Side-chain replacements in a nanobody against a phage tail protein

The target is a phage tail protein with this sequence: MAQSTILAAGVTAATSTDIDINNSQTVNVGIFGADGARLPRNVSFLIVMDTPDAPIPIAQIGLMSPVINLSGPGTFRVIRPAYTGAAFGVFLDGHG

The starting nanobody, numbered sequentially like the target, is: QVQLVEYGGGSVQAGGYLRLSCVASGSISIFNGAGWYRQAPGKERELVASILSRDFIYYADSVKGRFTISRDNAKNTVYLQMNSLKPEDTAVYYCAAVSNTPGYKFYWGQGTQVTVSS

Predicted starting complex, target first:
């Protein structure tokens, strides 16, 4: 089980690398920033899941919910909006 | 039978407004998540706005400040108020819902046409 960065810290609009969860496995997805930094309250990163037609939002992470648990199966990714403030990235922490 | 049905599409002049609604029936619930998508001819279907549990709302940059998503959980209905409409908003608008059952399941409506003429 290893933690990895799937979106580098920043403030620009960006999309993470894919989170592929097979079977009933789970992973933790969360935001990270410099010590003491806080994401603005009005900023959230969106978690989407792929479908045959379009990605669909299923959750979001931000100041009030900085980490969530995702359960498979599915392909997911995190979308950061552009914003002003401290830079935040996204980490993935789960087991294979 | 489980369905999402969109209402409120139509033709309008640029600068005008429309209000879309999406009614979920059967066992579909909009509480865990619902959203509006659009697809213009020759383009990929794109997310316009979504509303998740605890009223977490997302808007595409192209519609921020002009469109407002809301819902009525008692009526199992999600809405999209579309103001200051532009010709580039012309598309088929789809409602979608996500259930939090074993695995995430998703449902799509059949779509409603929105046409904005200059």
């Amino acid at each position: 089980m290893a933690q990895s960065t799937i979106l580098a810290a920043g403030v620009t609009a960006a999309t993470s690398t894919d989170i592929d969860i097979n079977n009933s496995q789970t992973v933790n997805v969360g935001i990270f920033g410099a010590d003491g930094a806080r994401l603005p309250r009005n900023v959230s990163f969106l978690i989407v899941m792929d479908t045959p037609d379009a990605p669909i939002p299923i959750a979001q992470i931000g100041l009030m919910s900085p980490v969530i648990n995702l359960s498979g199966p599915g392909t997911f990714r995190v979308i950061r909006p552009a914003y002003t403030g401290a830079a935040f990235g996204v980490f993935l922490d789960g087991h294979g | 039978q489980v369905q999402l049905v969109e209402y409120g599409g139509g033709s309008v002049q640029a600068g005008g407004y429309l209000r879309l609604s999406c009614v979920a029936s059967g066992s579909i619930s909009i509480f865990n998540g619902a959203g509006w998508y659009r697809q213009a001819p020759g383009k990929e279907r794109e997310l316009v706005a979504s509303i998740l549990s605890r009223d977490f709302i997302y808007y595409a940059d192209s519609v921020k400040g002009r469109f407002t998503i809301s819902r009525d959980n008692a009526k199992n209905t999600v809405y999209l108020q579309m103001n200051s409409l532009k010709p580039e908003d012309t598309a088929v608008y789809y409602c979608a819902a996500v259930s939090n059952t074993p695995g995430y399941k998703f449902y799509w409506g059949q779509g409603t046409q929105v046409t904005v003429s200059s």

All structures and binding effects described here are predicted by computation, not measured at the bench.

Step 1. What happens when the binder's CDR3 loop takes asparagine in place of Tyr104 and leucine in place of Phe106?

Result: Computed binding goes down, and the starting design remains the incumbent, the best so far. In it, Tyr104 lies against target Met49, Ile58 and Phe76, and Phe106 against target Thr51, Pro52 and Ile56. The variant cannot be placed reliably on the target. A small polar asparagine probably suits that greasy surface poorly, but the two replacements cannot be judged separately.

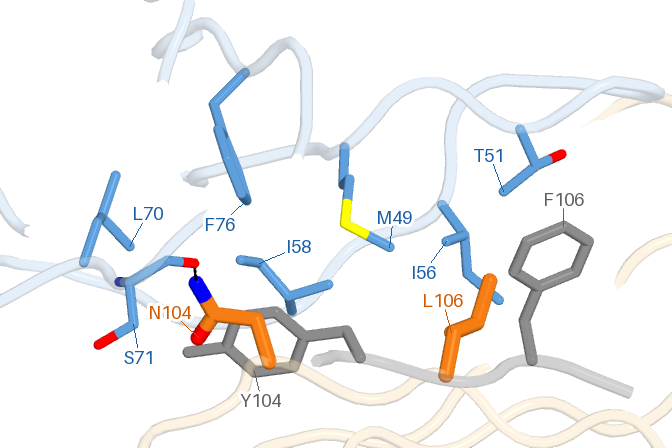
Asparagine at 104 and leucine at 106 near target Met49, Ile56, Ile58 and Phe76, with old side chains gray, new ones orange and target residues blue. Only one of the repeated predictions is pictured each time, with dashes for its possible hydrogen bonds; the discussion ignores those that don't recur across predictions.

Step 2. How does the binder fare with valine in place of Leu52, alanine in place of Arg54 and tryptophan in place of Tyr58, all in CDR2?

Result: It scores below the incumbent. Leu52 ordinarily covers Pro57, Ile58 and Ala59 on a target strand, Tyr58 meets target Leu46, and Arg54 only grazes target Ser65. Valine may be too short or tryptophan too bulky, though the modelled complex is too uncertain to tell.

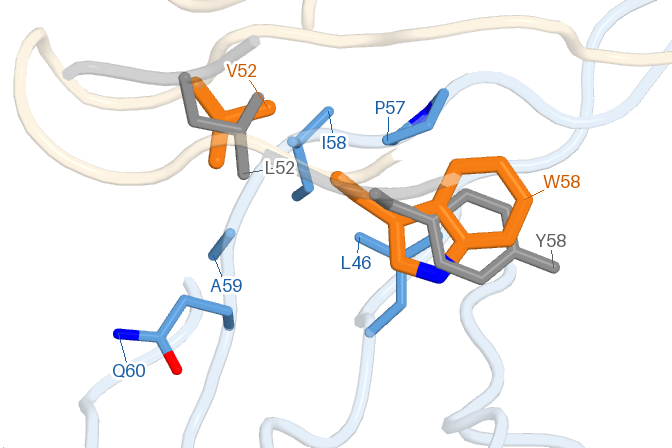
Valine at 52 and tryptophan at 58, with target Leu46 and Pro57 through Gln60.

Step 3. What does valine in place of the binder's Phe106 do on its own?

Result: Predicted binding is far stronger, and this becomes the incumbent. The smaller CDR3 side chain keeps target Ile56 but gives up Thr51 and Pro52. Elsewhere, binder Tyr37 loses its hydrogen bond to the backbone of target Pro55, while Val98 and Trp108 lose touch with target Ile56 and Ala54, respectively. These losses do not explain the gain; perhaps the ring was crowding the interface.

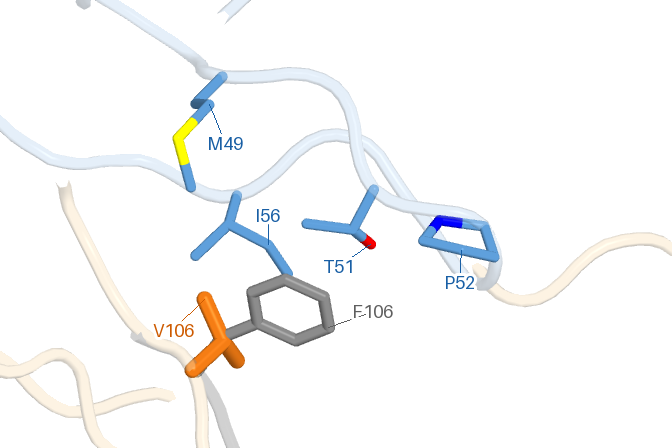
Valine in place of Phe106, with target Met49, Thr51, Pro52 and Ile56.

Step 4. What follows from glycine in place of Pro102 in CDR3?

Result: Computed binding is essentially unchanged, and the replacement is not kept. Glycine allows much more backbone freedom than proline, but neither residue makes lasting contact with the target here.

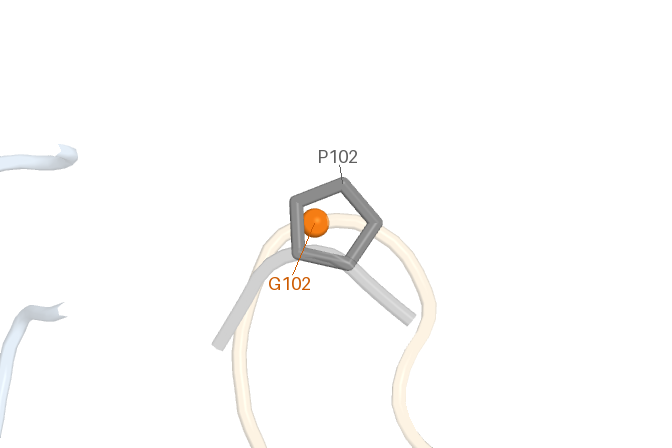
Glycine in place of Pro102, with no target residue near enough to draw.

Step 5. How does CDR2 respond to tryptophan in place of Leu52 and threonine in place of Phe56?

Result: The variant scores far below the incumbent. Before the change, Leu52 rests on target Pro57 through Ala59, and Phe56 on target Ser44 and Gln60; afterward, no dependable complex emerges. Tryptophan may overfill the first site, threonine may cover too little of the second, or both.

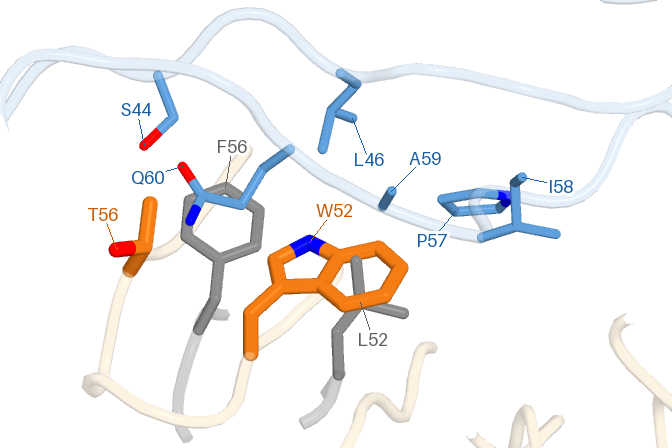
Tryptophan at 52 and threonine at 56, with target Ser44, Leu46 and Pro57 through Gln60.

Step 6. What if the binder takes valine in place of Tyr58 together with glycine in place of Pro102?

Result: Computed binding goes up, and both replacements are carried forward. Val58 touches target Leu46 as the tyrosine did, while Gly102 has no stable partner. Since the glycine alone made no real difference in step 4, valine is the likelier cause. A compact hydrocarbon may fit against the leucine more comfortably than a large ring.

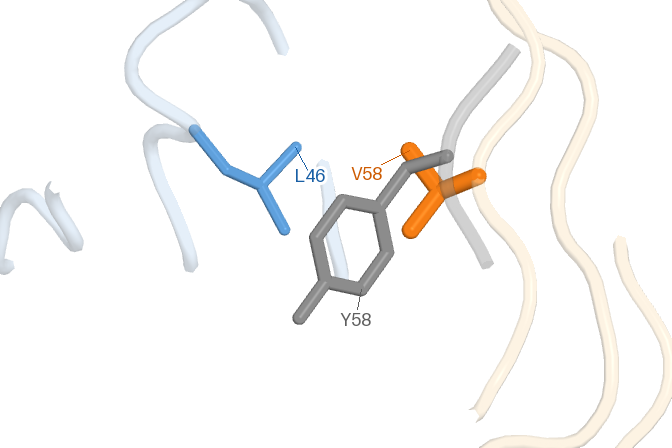
Valine in place of Tyr58 beside target Leu46.

Step 7. What comes of asparagine in place of Tyr104 and leucine in place of Val106 in the incumbent's CDR3?

Result: Predicted binding is far weaker. The incumbent's Tyr104 sits among target Met49, Ile58, Leu70 and Phe76, and its Val106 meets target Thr51 and Ile56. As in step 1, this pair yields no trustworthy placement. Removing a ring from a hydrophobic patch is a plausible cost, though extra bulk at 106 could contribute.

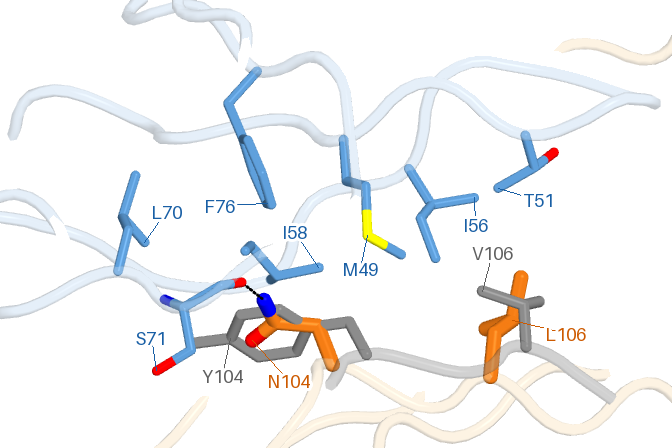
Asparagine at 104 and leucine at 106, with target Met49, Thr51, Ile56, Ile58, Leu70 and Phe76.

Step 8. How does the binder do with glutamine in place of Phe56, valine in place of Tyr104 and serine in place of Val106?

Result: Computed binding goes down sharply. The replacements remove the ring lying on target Ser44 and Gln60, shrink the side chain in the patch around target Phe76, and make the neighbor of target Ile56 polar. Lost nonpolar contact is a reasonable inference, but the variant's own contacts cannot be established.

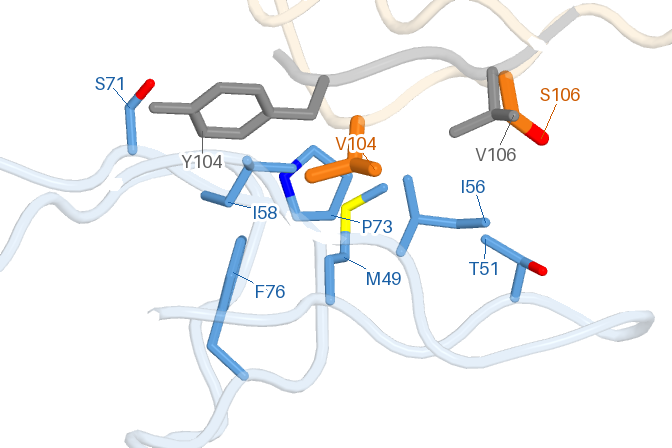
Valine at 104 and serine at 106, laid onto the earlier design's pose near target Met49, Ile56, Ile58 and Phe76.

Step 9. What is the effect of arginine in place of Asn100, serine in place of Gly103 and histidine in place of Tyr104, all in CDR3?

Result: This design scores below the incumbent. Arg100 gains a hydrogen bond to the backbone of target Ile58, and Ser103 brushes target Gly72 and Pro73. His104 keeps target Met49, Ile58 and Phe76 and bonds to the backbone of Ser71, but no longer reaches Leu70. A salt bridge between binder Arg45 and target Asp53 also disappears. The new hydrogen bonds apparently do not repay what is lost.

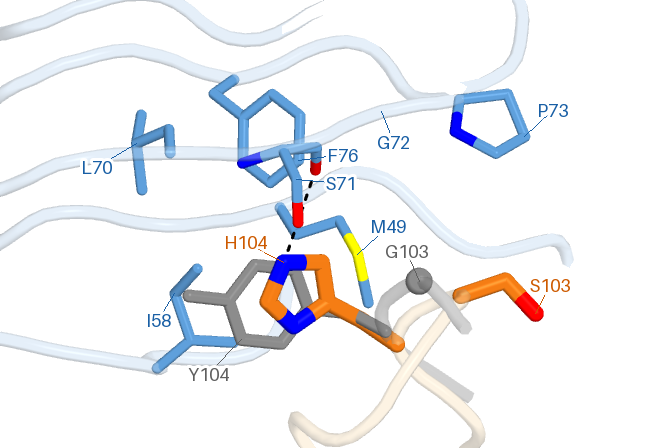
Histidine at 104 and serine at 103, with target Met49, Ile58, Leu70 through Pro73, and Phe76.

Step 10. What happens with methionine in place of Ala34 in CDR1 and tyrosine in place of Asn100 in CDR3?

Result: Predicted binding is stronger, and both join the incumbent. Where Asn100 had no lasting contact, Tyr100 lies against target Ser71 and hydrogen-bonds to the backbone of Gly72. Binder Val98 regains target Ile56, while Ser50 and Val106 let go of target Pro57 and Thr51, respectively. Tyrosine's reach and hydroxyl seem suited to this junction of strand and loop. Position 34 has no steady contact before or after, but an indirect contribution from methionine cannot be excluded.

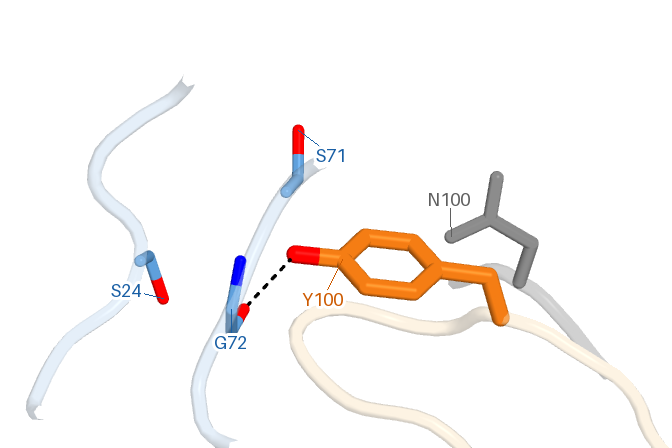
Tyrosine in place of Asn100, with target Ser24, Ser71 and Gly72.

Step 11. How does the binder fare with tyrosine in place of Asn32, isoleucine in place of Leu52 and leucine in place of Tyr104?

Result: It scores far below the incumbent. All three original residues meet target Ile58: Asn32 faintly from CDR1, Leu52 along with target Pro57 and Ala59, and Tyr104 along with target Met49 and Phe76. The variant has no reliable bound arrangement. Positions 52 and 104 still carry hydrophobic groups, so shape may matter there, although the larger residue at 32 could also be responsible.

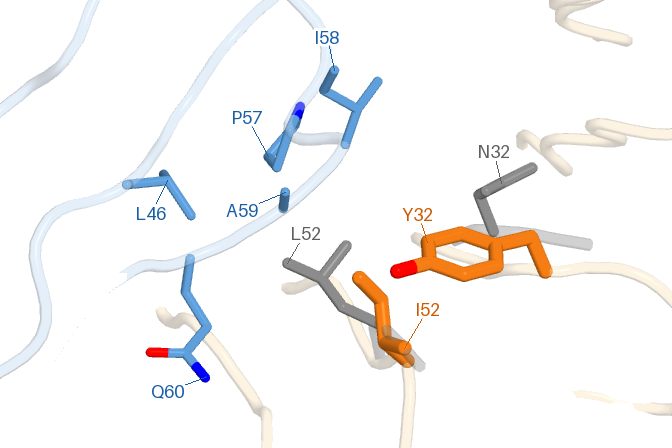
Isoleucine at 52 and tyrosine at 32, laid onto the earlier design's pose beside target Leu46 and Pro57 through Gln60.

Step 12. What about glutamine in place of Leu52 and leucine in place of Tyr104 on the binder?

Result: Computed binding goes down steeply. The residues covering target Pro57 through Ala59 and the patch around target Phe76 change together, and the prediction settles on no clear complex. Glutamine would bring a polar amide to a nonpolar stretch, and leucine lacks tyrosine's broad face; either could be costly.

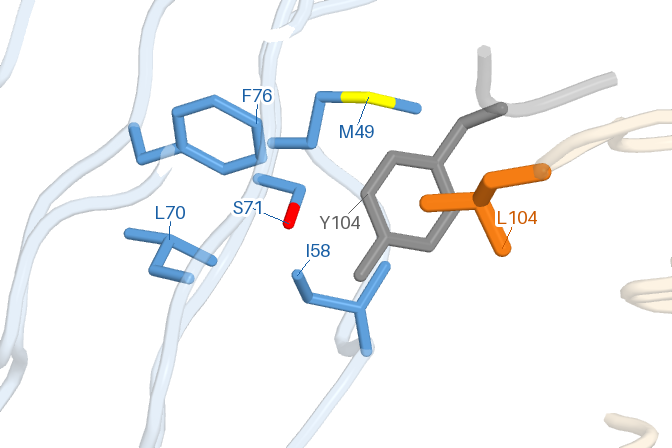
Leucine in place of Tyr104, laid onto the earlier design's pose among target Met49, Ile58, Leu70 and Phe76.

Step 13. What follows from asparagine in place of Arg54 and glycine in place of Asp55 in CDR2, with arginine in place of Ser99 in CDR3?

Result: The design scores above the incumbent and succeeds it, keeping all three. None of the old residues holds a steady contact, and of the new ones only Asn54 skims target Gln60. Elsewhere, binder Ser50 returns to target Pro57, and the backbone of Gly102 gains a hydrogen bond to target Ser24. The benefit may come from how the loops settle, and it cannot be assigned to one replacement.

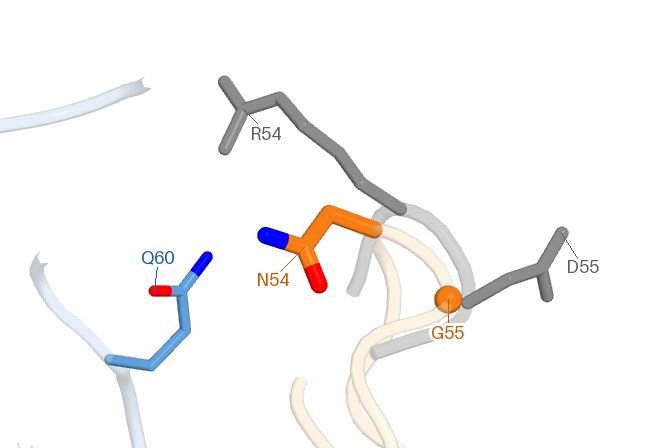
Asparagine at 54 and glycine at 55, with target Gln60.

Step 14. How does CDR2 respond to alanine in place of Leu52 and aspartate in place of Asn54?

Result: Predicted binding is much weaker. The incumbent's Leu52 now spans target Pro57 through Gln60, while Asn54 makes only glancing contact with Gln60. Alanine's methyl group is unlikely to cover that stretch, and aspartate adds a charge nearby. Without a credible model of the complex, both explanations remain tentative.

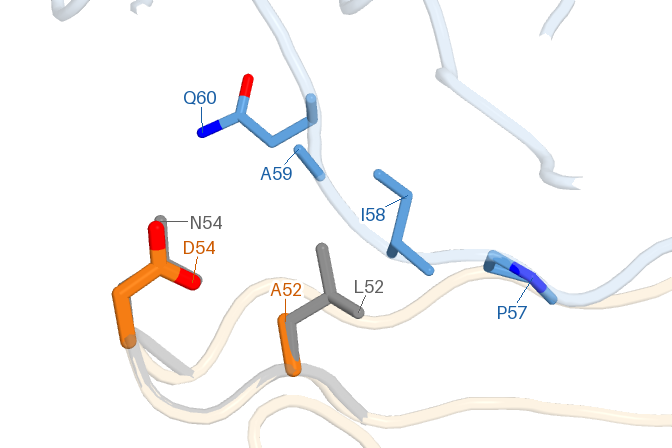
Alanine at 52 and aspartate at 54, laid onto the earlier design's pose beside target Pro57 through Gln60.

Step 15. What if the binder has serine in place of Phe56 and phenylalanine in place of Tyr104?

Result: Computed binding goes down. Ser56 trades the ring's contact with target Ser44 and Gln60 for a hydrogen bond to Gln60. Phe104 retains target Met49, Ile58 and Phe76, and binder Arg45 and Val106 pick up target Ala54 and Ile56, respectively. The visible loss is at 56, but the missing hydroxyl at 104 may matter too.

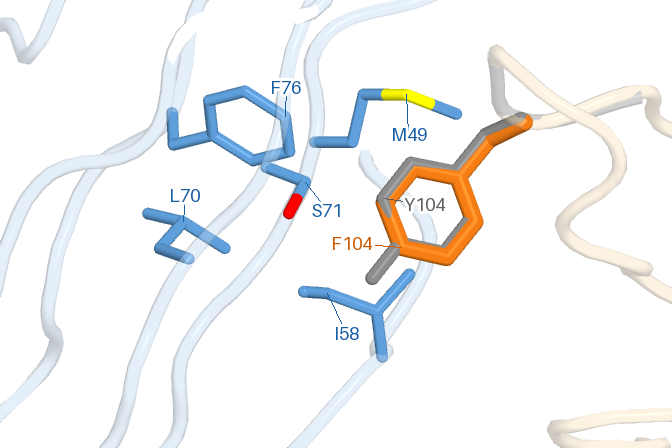
Phenylalanine in place of Tyr104, with target Met49, Ile58, Leu70, Ser71 and Phe76.

Step 16. What comes of leucine in place of Ser50, histidine in place of Leu52 and phenylalanine in place of Tyr104 on the binder?

Result: The variant scores far below the incumbent. Ser50 and Leu52 normally share target Pro57, with Tyr104 on the patch around target Phe76; the variant's position is unresolved. Phe104 still allowed a well-defined complex in step 15, which suggests that crowding or polarity from the CDR2 pair adds to the damage.

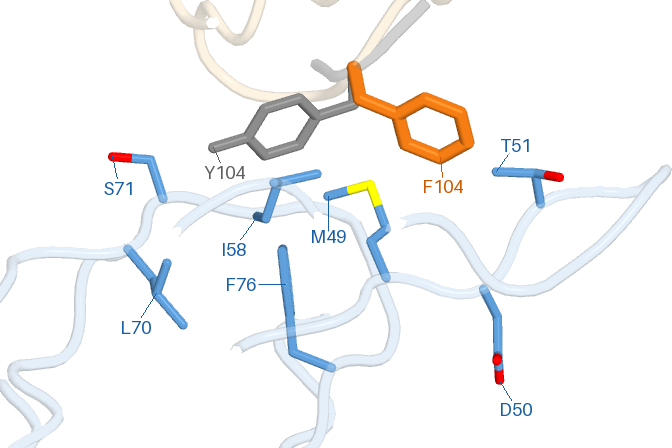
Phenylalanine in place of Tyr104, with target Met49, Asp50, Thr51, Ile58 and Phe76.

Step 17. What is the effect of leucine in place of Asn54 and leucine in place of Val58 in CDR2?

Result: Predicted binding is weaker, and the incumbent stays. Leu54 loses the light touch on target Gln60, while Leu58 keeps target Leu46 and also reaches Pro57. The contacts do not readily explain the decline; an exposed greasy residue at 54 or a poorer fit at 58 is possible.

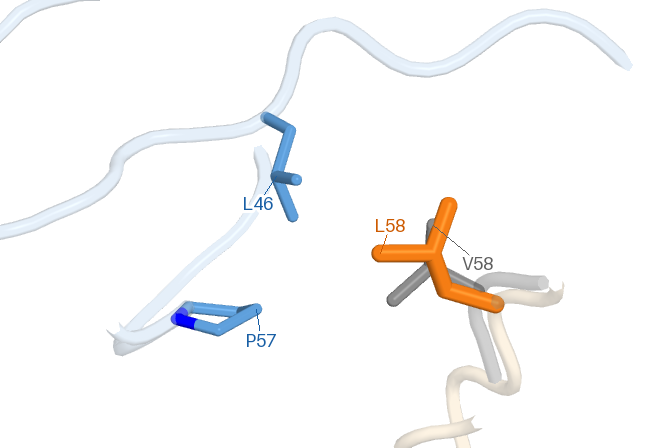
Leucine in place of Val58, with target Leu46 and Pro57.

The best design is the one from step 13, which scores far above the start and has a confidently predicted interface. It carries Met34, Asn54, Gly55, Val58, Arg99, Tyr100, Gly102 and Val106, and its sequence is: QVQLVEYGGGSVQAGGYLRLSCVASGSISIFNGMGWYRQAPGKERELVASILSNGFIVYADSVKGRFTISRDNAKNTVYLQMNSLKPEDTAVYYCAAVRYTGGYKVYWGQGTQVTVSS

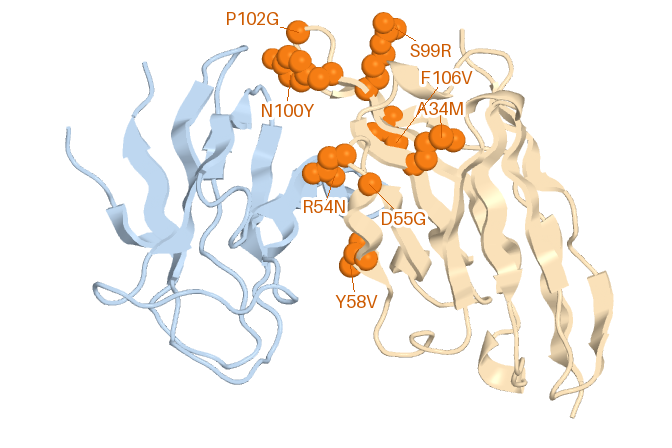
The whole final complex, with the target pale blue, the binder pale orange and side chains that differ from the start as orange spheres.

The predictions favor a binder that covers the target's largely nonpolar strand from Ile56 to Gln60 and the adjoining patch at Met49 and Phe76. Framework Tyr37, Leu47 and Trp108, together with Ser50 and Val98, gather around target Ile56 and Pro57, and Trp108 also hydrogen-bonds to target Asp53. In the binder's loops, the favored residues are leucine at 52 along the strand, tyrosine at 104 on the hydrophobic patch, and phenylalanine at 56 over target Ser44 and Gln60. Every variant that alters one of these three scores below its incumbent, although none is altered alone.

Around that core, the predictions prefer compact valines to aromatic rings at binder positions 106 and 58, with the clearest evidence at 106. Tyrosine at 100 and glycine at 102 add hydrogen bonds to target loops, and asparagine and glycine appear to suit 54 and 55, though each was kept as part of a group. The changes to avoid are resizing Leu52 or making it polar, removing the rings at 56 and 104, and trading nonpolar contact for hydrogen bonds.